# Fitting a minibinder around a tryptophan of 8-oxo-dGTP diphosphatase

A tryptophan sits on a strand of our target, an 8-oxo-dGTP diphosphatase from Actinomycetota, and against it rests a helical minibinder of 78 residues. Every structure and binding effect here is a model's prediction, with no experiment behind it.

The target sequence: MSLPDVNDLTRQDIADGIQQQVVGAVIDHNGQILLLQRPRNDFRGGTWELPSGKTEPGEDLTTALHREVLEETGLTIKAITGYLGAFDYTSGSGKRTRQHAWSVTVTHDNEVRLSEHDAHTWAIPTDTLPVSVATVITQHTHRTNT

The starting binder: MSALERIRRLAEKYLSGEGMPSSKARNEIINEIQREIRALRKSEREDARRMFKRLAEQARDAEDQIILHNLAFSIAIL

Here is the predicted structure of the unmutated complex.
């Protein structure tokens, strides 16, 4: 399945009244997915999530994805291998937010270096994953099996 | 009182406010649960994990479902 045009995604987000875009990455290494733990004192503190972050003004979704993965994990995206969809939520600041997720590979499967998160783990997808990411991770697993 | 029993009581305390907006007090209950999760004996881990998974499946509030699934996951990766 081809990747959607990120300009089309942004146009749809504006049309839907989305106030904030977030990009997230499903980083697959040997069937394990990288999850990061939010700082304990932050909004939804202690929860596990995909490497993710807000776009910056004027930044397209692809550029944001590369930047956020590098900033949060120290890993460099080698390829964006699929678009996994989006889910909406209200941010801690009250903004209607849409998080888009892509499957990616990275140039190295070596040491993760965290900048803002409390911890990381490489997890085998299971039915205990956080609901907000479970759908995208399930879709990723489905694509790799087909 | 075991860590598992303390976690059960904290989960009840958390769910007594199900559907209420996030607050400092509600977040502190979750922080307490996370601390007790790290204190679980290996023999208690599966029971605690299944409890949170069941609570998540029964929860009516979407944010509470997310938090409860995340607590089960925190145990699963110990």
């Amino acid at each position: 399945m081809s990747l959607p045009d990120v300009n089309d995604l942004t146009r749809q987000d504006i049309a839907d009244g989305i106030q904030q875009q977030v990009v997230g990455a499903v980083i697959d290494h040997n069937g394990q997915i990288l999850l990061l733990q939010r700082p304990r004192n932050d909004f939804r503190g202690g929860t596990w999530e995909l490497p993710s972050g807000k776009t910056e003004p004027g930044e397209d979704l692809t550029t944001a994805l590369h930047r956020e993965v590098l900033e949060e994990t120290g890993l460099t995206i080698k390829a964006i291998t699929g678009y996994l969809g989006a889910f909406d939520y209200t941010s801690g600041s009250g903004k209607r937010t849409r998080q888009h997720a892509w499957s990616v590979t990275v140039t190295h499967d070596n040491e993760v270096r965290l900048s803002e998160h409390d911890a990381h783990t490489w997890a085998i997808p299971t039915d205990t994953l956080p609901v907000s990411v479970a759908t995208v991770i399930t879709q990723h697993t489905h694509r790799t099996n087909t | 009182m075991s860590a598992l029993e303390r976690i059960r009581r904290l989960a009840e305390k958390y769910l007594s406010g199900e559907g209420m907006p996030s607050s400092k007090a509600r977040n502190e209950i979750i922080n307490e649960i996370q601390r007790e999760i790290r204190a679980l004996r290996k023999s208690e881990r599966e029971d605690a994990r299944r409890m949170f998974k069941r609570l998540a499946e029964q929860a009516r509030d979407a944010e509470d479902q997310i938090i409860l699934h995340n607590l089960a996951f925190s145990i699963a990766i110990l």

That tryptophan is the target's Trp48. The binder's fourth helix meets it with Asn70, Phe73, Ser74 and Ile77, while the second and third helices reach nearby target loops. Edited residues are always the binder's, and we compare each candidate with the current lead, initially the starting design.

## Glutamine at 70

Glutamine in place of Asn70 ranks worse. The asparagine packs against the target's Thr47, Trp48 and Pro130 and hydrogen-bonds to the Trp48 backbone. A longer amide may fit these surroundings poorly, but the model cannot place this candidate reliably.

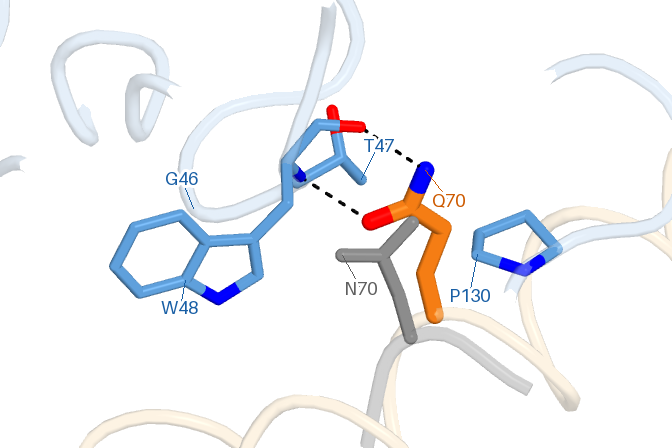
Glutamine in place of Asn70 near Thr47, Trp48 and Pro130, with the old side chain gray, the new one orange and target residues blue. These views use one predicted model apiece and draw its polar contacts as dashes; the description keeps to bonds found in a majority of the models.

## Valine at 53, glutamate at 70, leucine at 73

Valine in place of Lys53, glutamate in place of Asn70 and leucine in place of Phe73 rank far worse. The binding mode is uncertain. We give up a salt bridge to the target's Asp127, a neutral amide beside Trp48, and a ring touching its Leu35, Trp48, Thr121, Ala123 and Leu129. Any could matter.

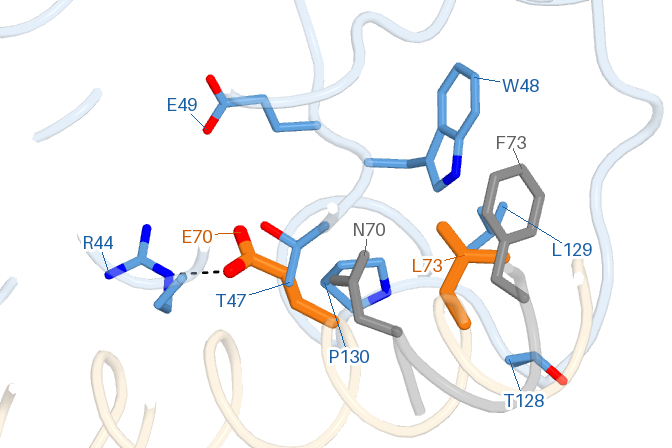
Leucine in place of Phe73 and glutamate in place of Asn70, near target Trp48, Leu129 and Pro130.

## Glutamate at 38

Glutamate in place of Arg38 is predicted to be neutral. This second-helix position goes from having no regular partner to forming a salt bridge with the target's Arg40. The charges match, yet the lead stays unchanged.

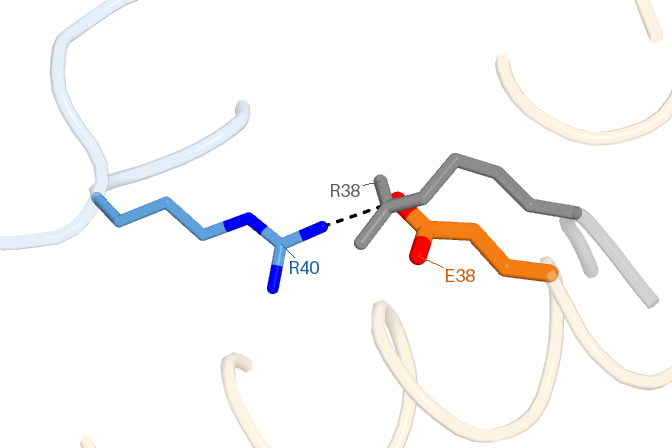
Glutamate in place of Arg38, beside target Arg40.

## Tyrosine at 66, glycine at 69, valine at 73

With tyrosine in place of Ile66, glycine in place of His69 and valine in place of Phe73, the predicted effect is negative. No dependable complex emerges. Removing the phenyl ring and the histidine that rests on the target's Val131 may cost packing, and glycine can loosen a helix.

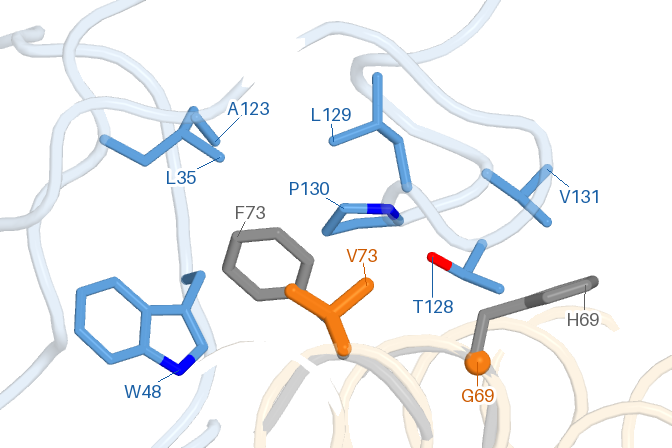
Valine in place of Phe73 and glycine in place of His69, overlaid on the earlier pose near target Trp48 and Val131.

## Serine at 27, glutamine at 63, glutamate at 77

Serine in place of Asn27, glutamine in place of Glu63 and glutamate in place of Ile77 are expected to hurt badly. The pose is unresolved, but glutamine lacks the charge that pairs with the target's Arg44, and glutamate brings charge where isoleucine covers its Trp48 and Thr121.

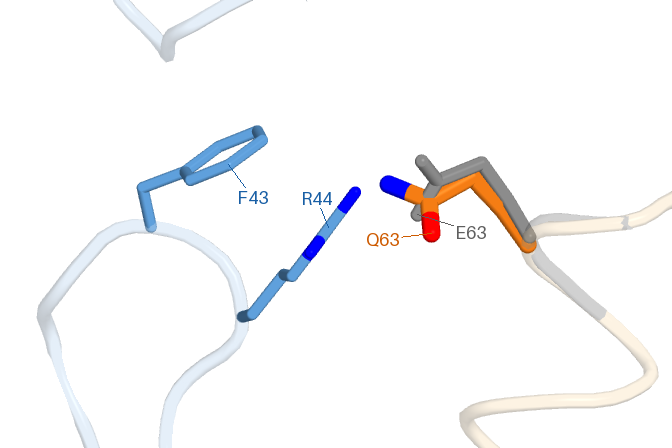
Glutamine in place of Glu63, overlaid on the earlier pose near target Phe43 and Arg44.

## Lysine at 6

Lysine in place of Arg6 is predicted to be harmless. Neither side chain engages the target from the first helix. Elsewhere, the binder's Asn27 gains a hydrogen bond to the target's Asp42 backbone, but we keep the starting design.

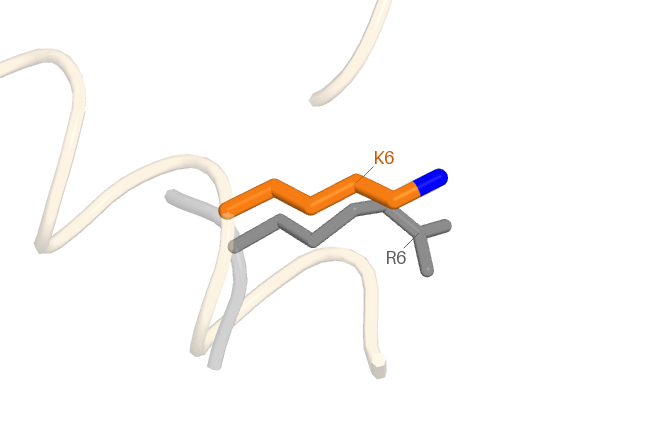
Lysine in place of Arg6, with no target residue near enough to show.

## Aspartate at 27, glutamine at 30, leucine at 63

Aspartate in place of Asn27, glutamine in place of Ile30 and leucine in place of Glu63 rank worse. Without a trustworthy pose we can only infer: leucine cannot pair with the target's Arg44, and aspartate may repel its Asp42.

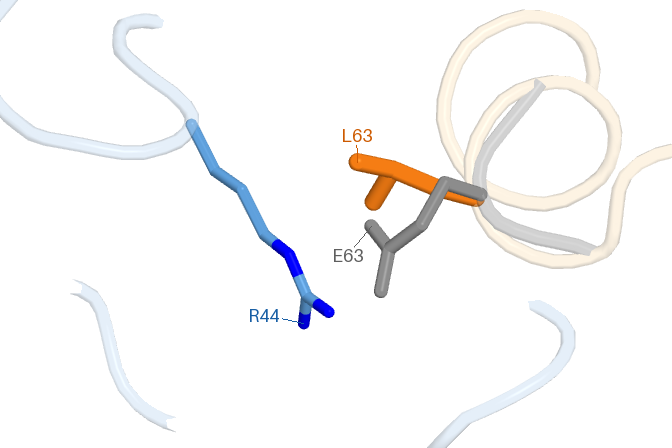
Leucine in place of Glu63, overlaid on the earlier pose beside target Arg44.

## Tyrosine at 27 and 53, alanine at 63

Tyrosine in place of both Asn27 and Lys53, with alanine in place of Glu63, is predicted to be deleterious. The placement is doubtful, and the charges that pair with the target's Asp127 and Arg44 disappear together, a plausible cause.

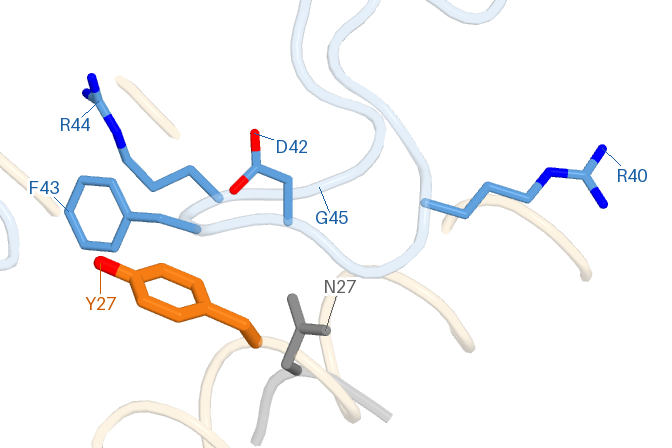
Tyrosine in place of Asn27, near target Arg40, Asp42 and Gly45.

## Valine at 70

Valine in place of Asn70 ranks far worse. The model finds no convincing arrangement. Valine's side chain cannot hydrogen-bond to the target's Trp48 backbone, which suggests this position needs more than packing.

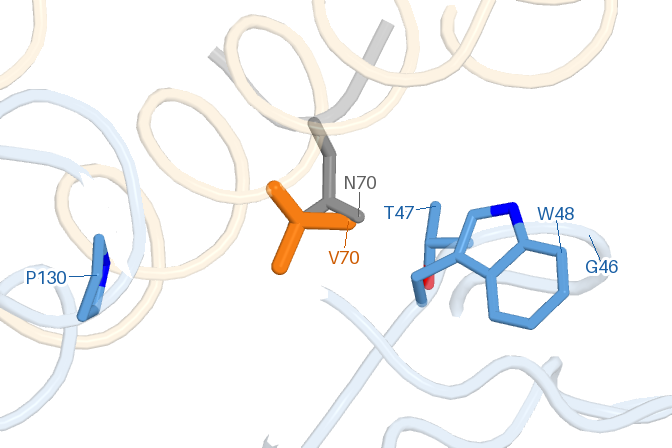
Valine in place of Asn70, near target Thr47, Trp48 and Pro130.

## Methionine at 66, valine at 73, alanine at 74

For methionine in place of Ile66, valine in place of Phe73 and alanine in place of Ser74, the predicted effect is strongly negative. The geometry is unreliable, but the target's Trp48 stands to lose both an aromatic neighbour and a hydrogen-bonding hydroxyl.

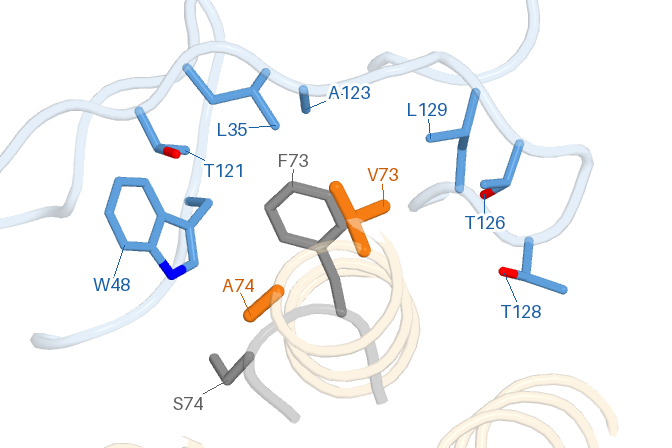
Valine in place of Phe73 and alanine in place of Ser74, near target Leu35, Trp48 and Leu129.

## Glutamine at 27

Glutamine in place of Asn27 is expected to help. Asparagine only grazes the target's Asp42, whereas glutamine packs against its Gly45 and hydrogen-bonds to that backbone. The extra methylene seems to supply the reach. This candidate becomes the current lead.

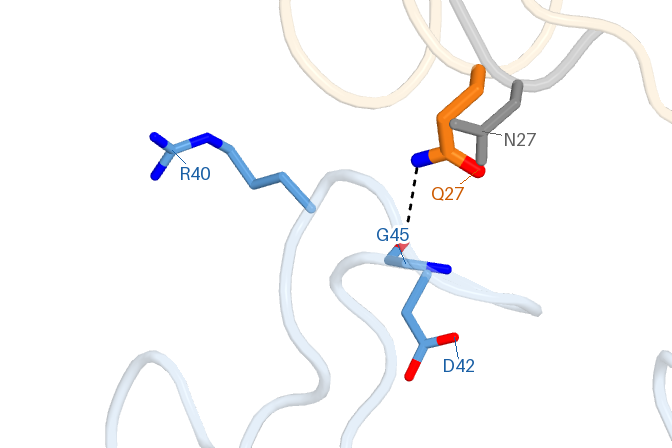
Glutamine in place of Asn27, near target Arg40, Asp42 and Gly45.

## Glutamate at 66, serine at 69, glutamine at 70

Glutamate in place of Ile66, serine in place of His69 and glutamine in place of Asn70 rank far better, and we carry all three forward.

Isoleucine scarcely meets the target, but glutamate hydrogen-bonds to the backbone of its Val131 and Ser132, and to the serine's side chain. Backbone amides at the start of a helix make natural partners for a carboxylate. Where histidine leans on the target's Val131, serine bonds to that backbone and packs against Pro130. Glutamine preserves the bond to the target's Trp48 backbone.

Meanwhile, the binder's Gln27 and Gln34 lose their hold on the target's Gly45 and Gly46. No single edit earns the credit, and since Gln70 alone ranks worse in the starting design, context probably matters.

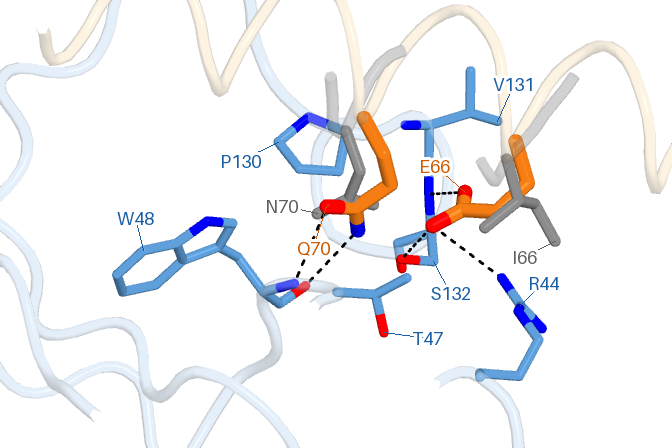
Glutamine in place of Asn70 and glutamate in place of Ile66, near target Trp48, Val131 and Ser132.

## Valine at 70, replacing glutamine

Valine in place of Gln70 is predicted to be harmful. It still touches the target's Thr47 and Pro130 but loses both packing and hydrogen bonding with Trp48, the likely cost. The binder's Glu63 also loses its salt bridge, and gains at Gln27 and Gln65 do not compensate.

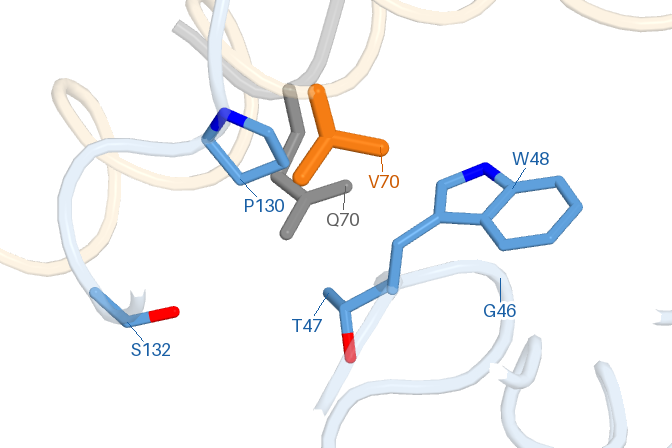
Valine in place of Gln70, near target Thr47, Trp48 and Pro130.

## Asparagine at 53 and 72, aspartate at 63

Asparagine in place of both Lys53 and Ala72, with aspartate in place of Glu63, ranks about level. Contact with the target's Asp127 and the salt bridge to its Arg44 vanish, while the binder's Gln27 regains its backbone bond. Those losses appear tolerable here, but the lead stands.

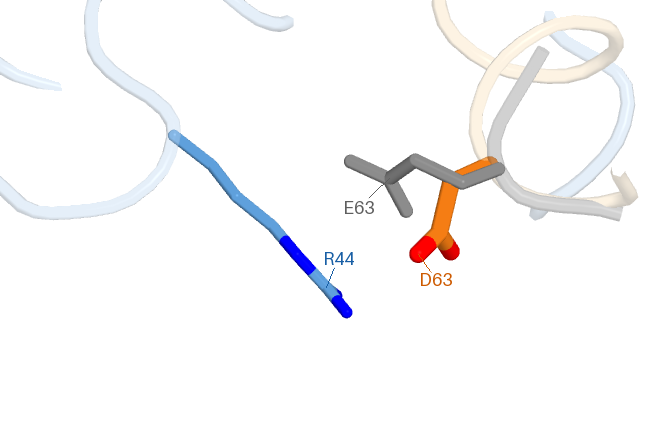
Aspartate in place of Glu63, beside target Arg44.

## Leucine at 34, aspartate at 35 and 63

Leucine in place of Gln34, aspartate in place of Arg35 and aspartate in place of Glu63 are predicted to be beneficial. The first two positions, previously unengaged, now meet the target's Arg40: leucine packs against it and Gly46, while aspartate replaces a like charge and forms a salt bridge. Asp63 maintains the pairing with the target's Arg44, and the binder's Gln27 and Ser74 recover hydrogen bonds. The contributions cannot be separated, and all three edits join the lead.

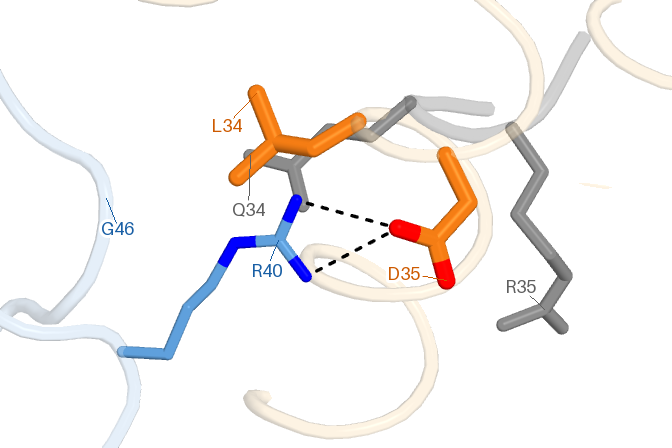
Leucine in place of Gln34 and aspartate in place of Arg35, near target Arg40 and Gly46.

## Leucine at 20, aspartate at 44, glutamate at 50

Leucine in place of Met20, aspartate in place of Glu44 and glutamate in place of Arg50 leave the ranking essentially unchanged. These loop and third-helix positions make no lasting target contact before or after, and we retain the lead.

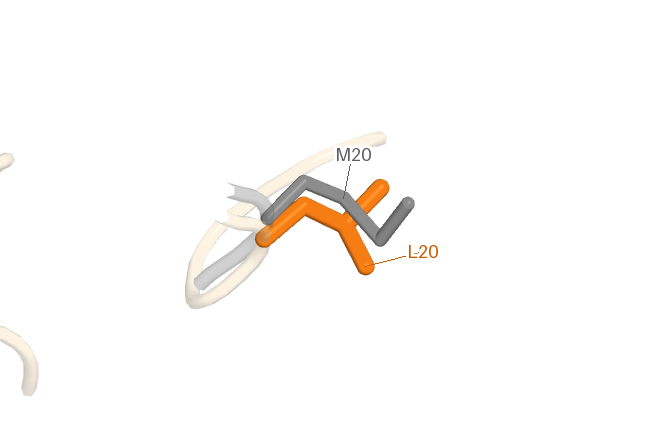
Leucine in place of Met20, with no target residue close enough to draw.

## Tryptophan at 31, glutamate at 35, alanine at 73

Tryptophan in place of Asn31, glutamate in place of Asp35 and alanine in place of Phe73 are expected to hurt severely. No credible pose remains. Alanine probably leaves the patch around the target's Trp48 unfilled, though crowding near its Arg40 could contribute.

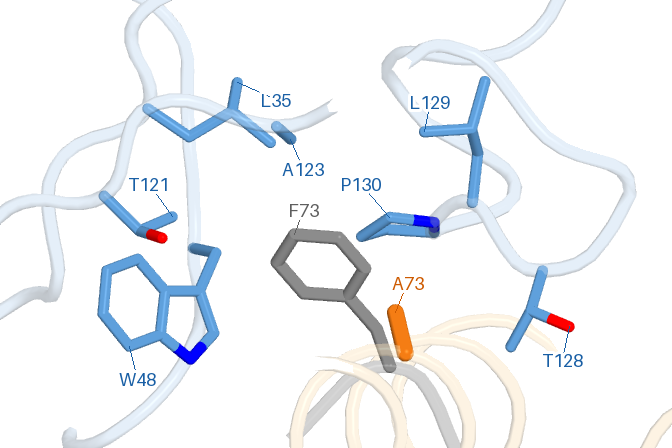
Alanine in place of Phe73, overlaid on the earlier pose near target Leu35, Trp48 and Leu129.

## What this target wants

The best design carries Gln27, Leu34, Asp35, Asp63, Glu66, Ser69 and Gln70. It ranks far better than the start, with a confidently predicted interface.

Its sequence: MSALERIRRLAEKYLSGEGMPSSKARQEIINEILDEIRALRKSEREDARRMFKRLAEQARDADDQEILSQLAFSIAIL

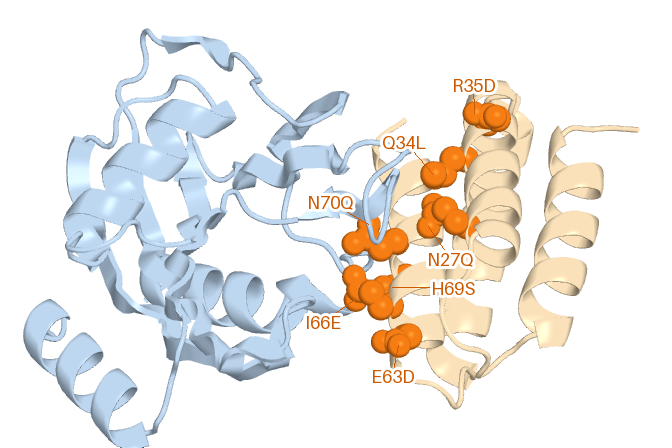
The final complex, with the target pale blue, the binder pale orange and changed side chains as orange spheres.

The predictions favor keeping the binder's Phe73, Ser74 and Ile77 against the target's Trp48. Every candidate that shrinks Phe73 ranks worse, though always with other edits present. At binder position 70 they favor an amide that reaches the Trp48 backbone, with glutamine preferred only alongside Glu66 and Ser69, which bond to the target's Val131 and Ser132 region.

Around that core, they favor glutamine at 27 for the target's Gly45, leucine at 34 and an acid at 35 for its Arg40, and an acid at 63 for its Arg44. An added salt bridge alone need not help. Above all, the predictions argue against valine at 70 and against stripping packing or hydrogen bonds from the tryptophan.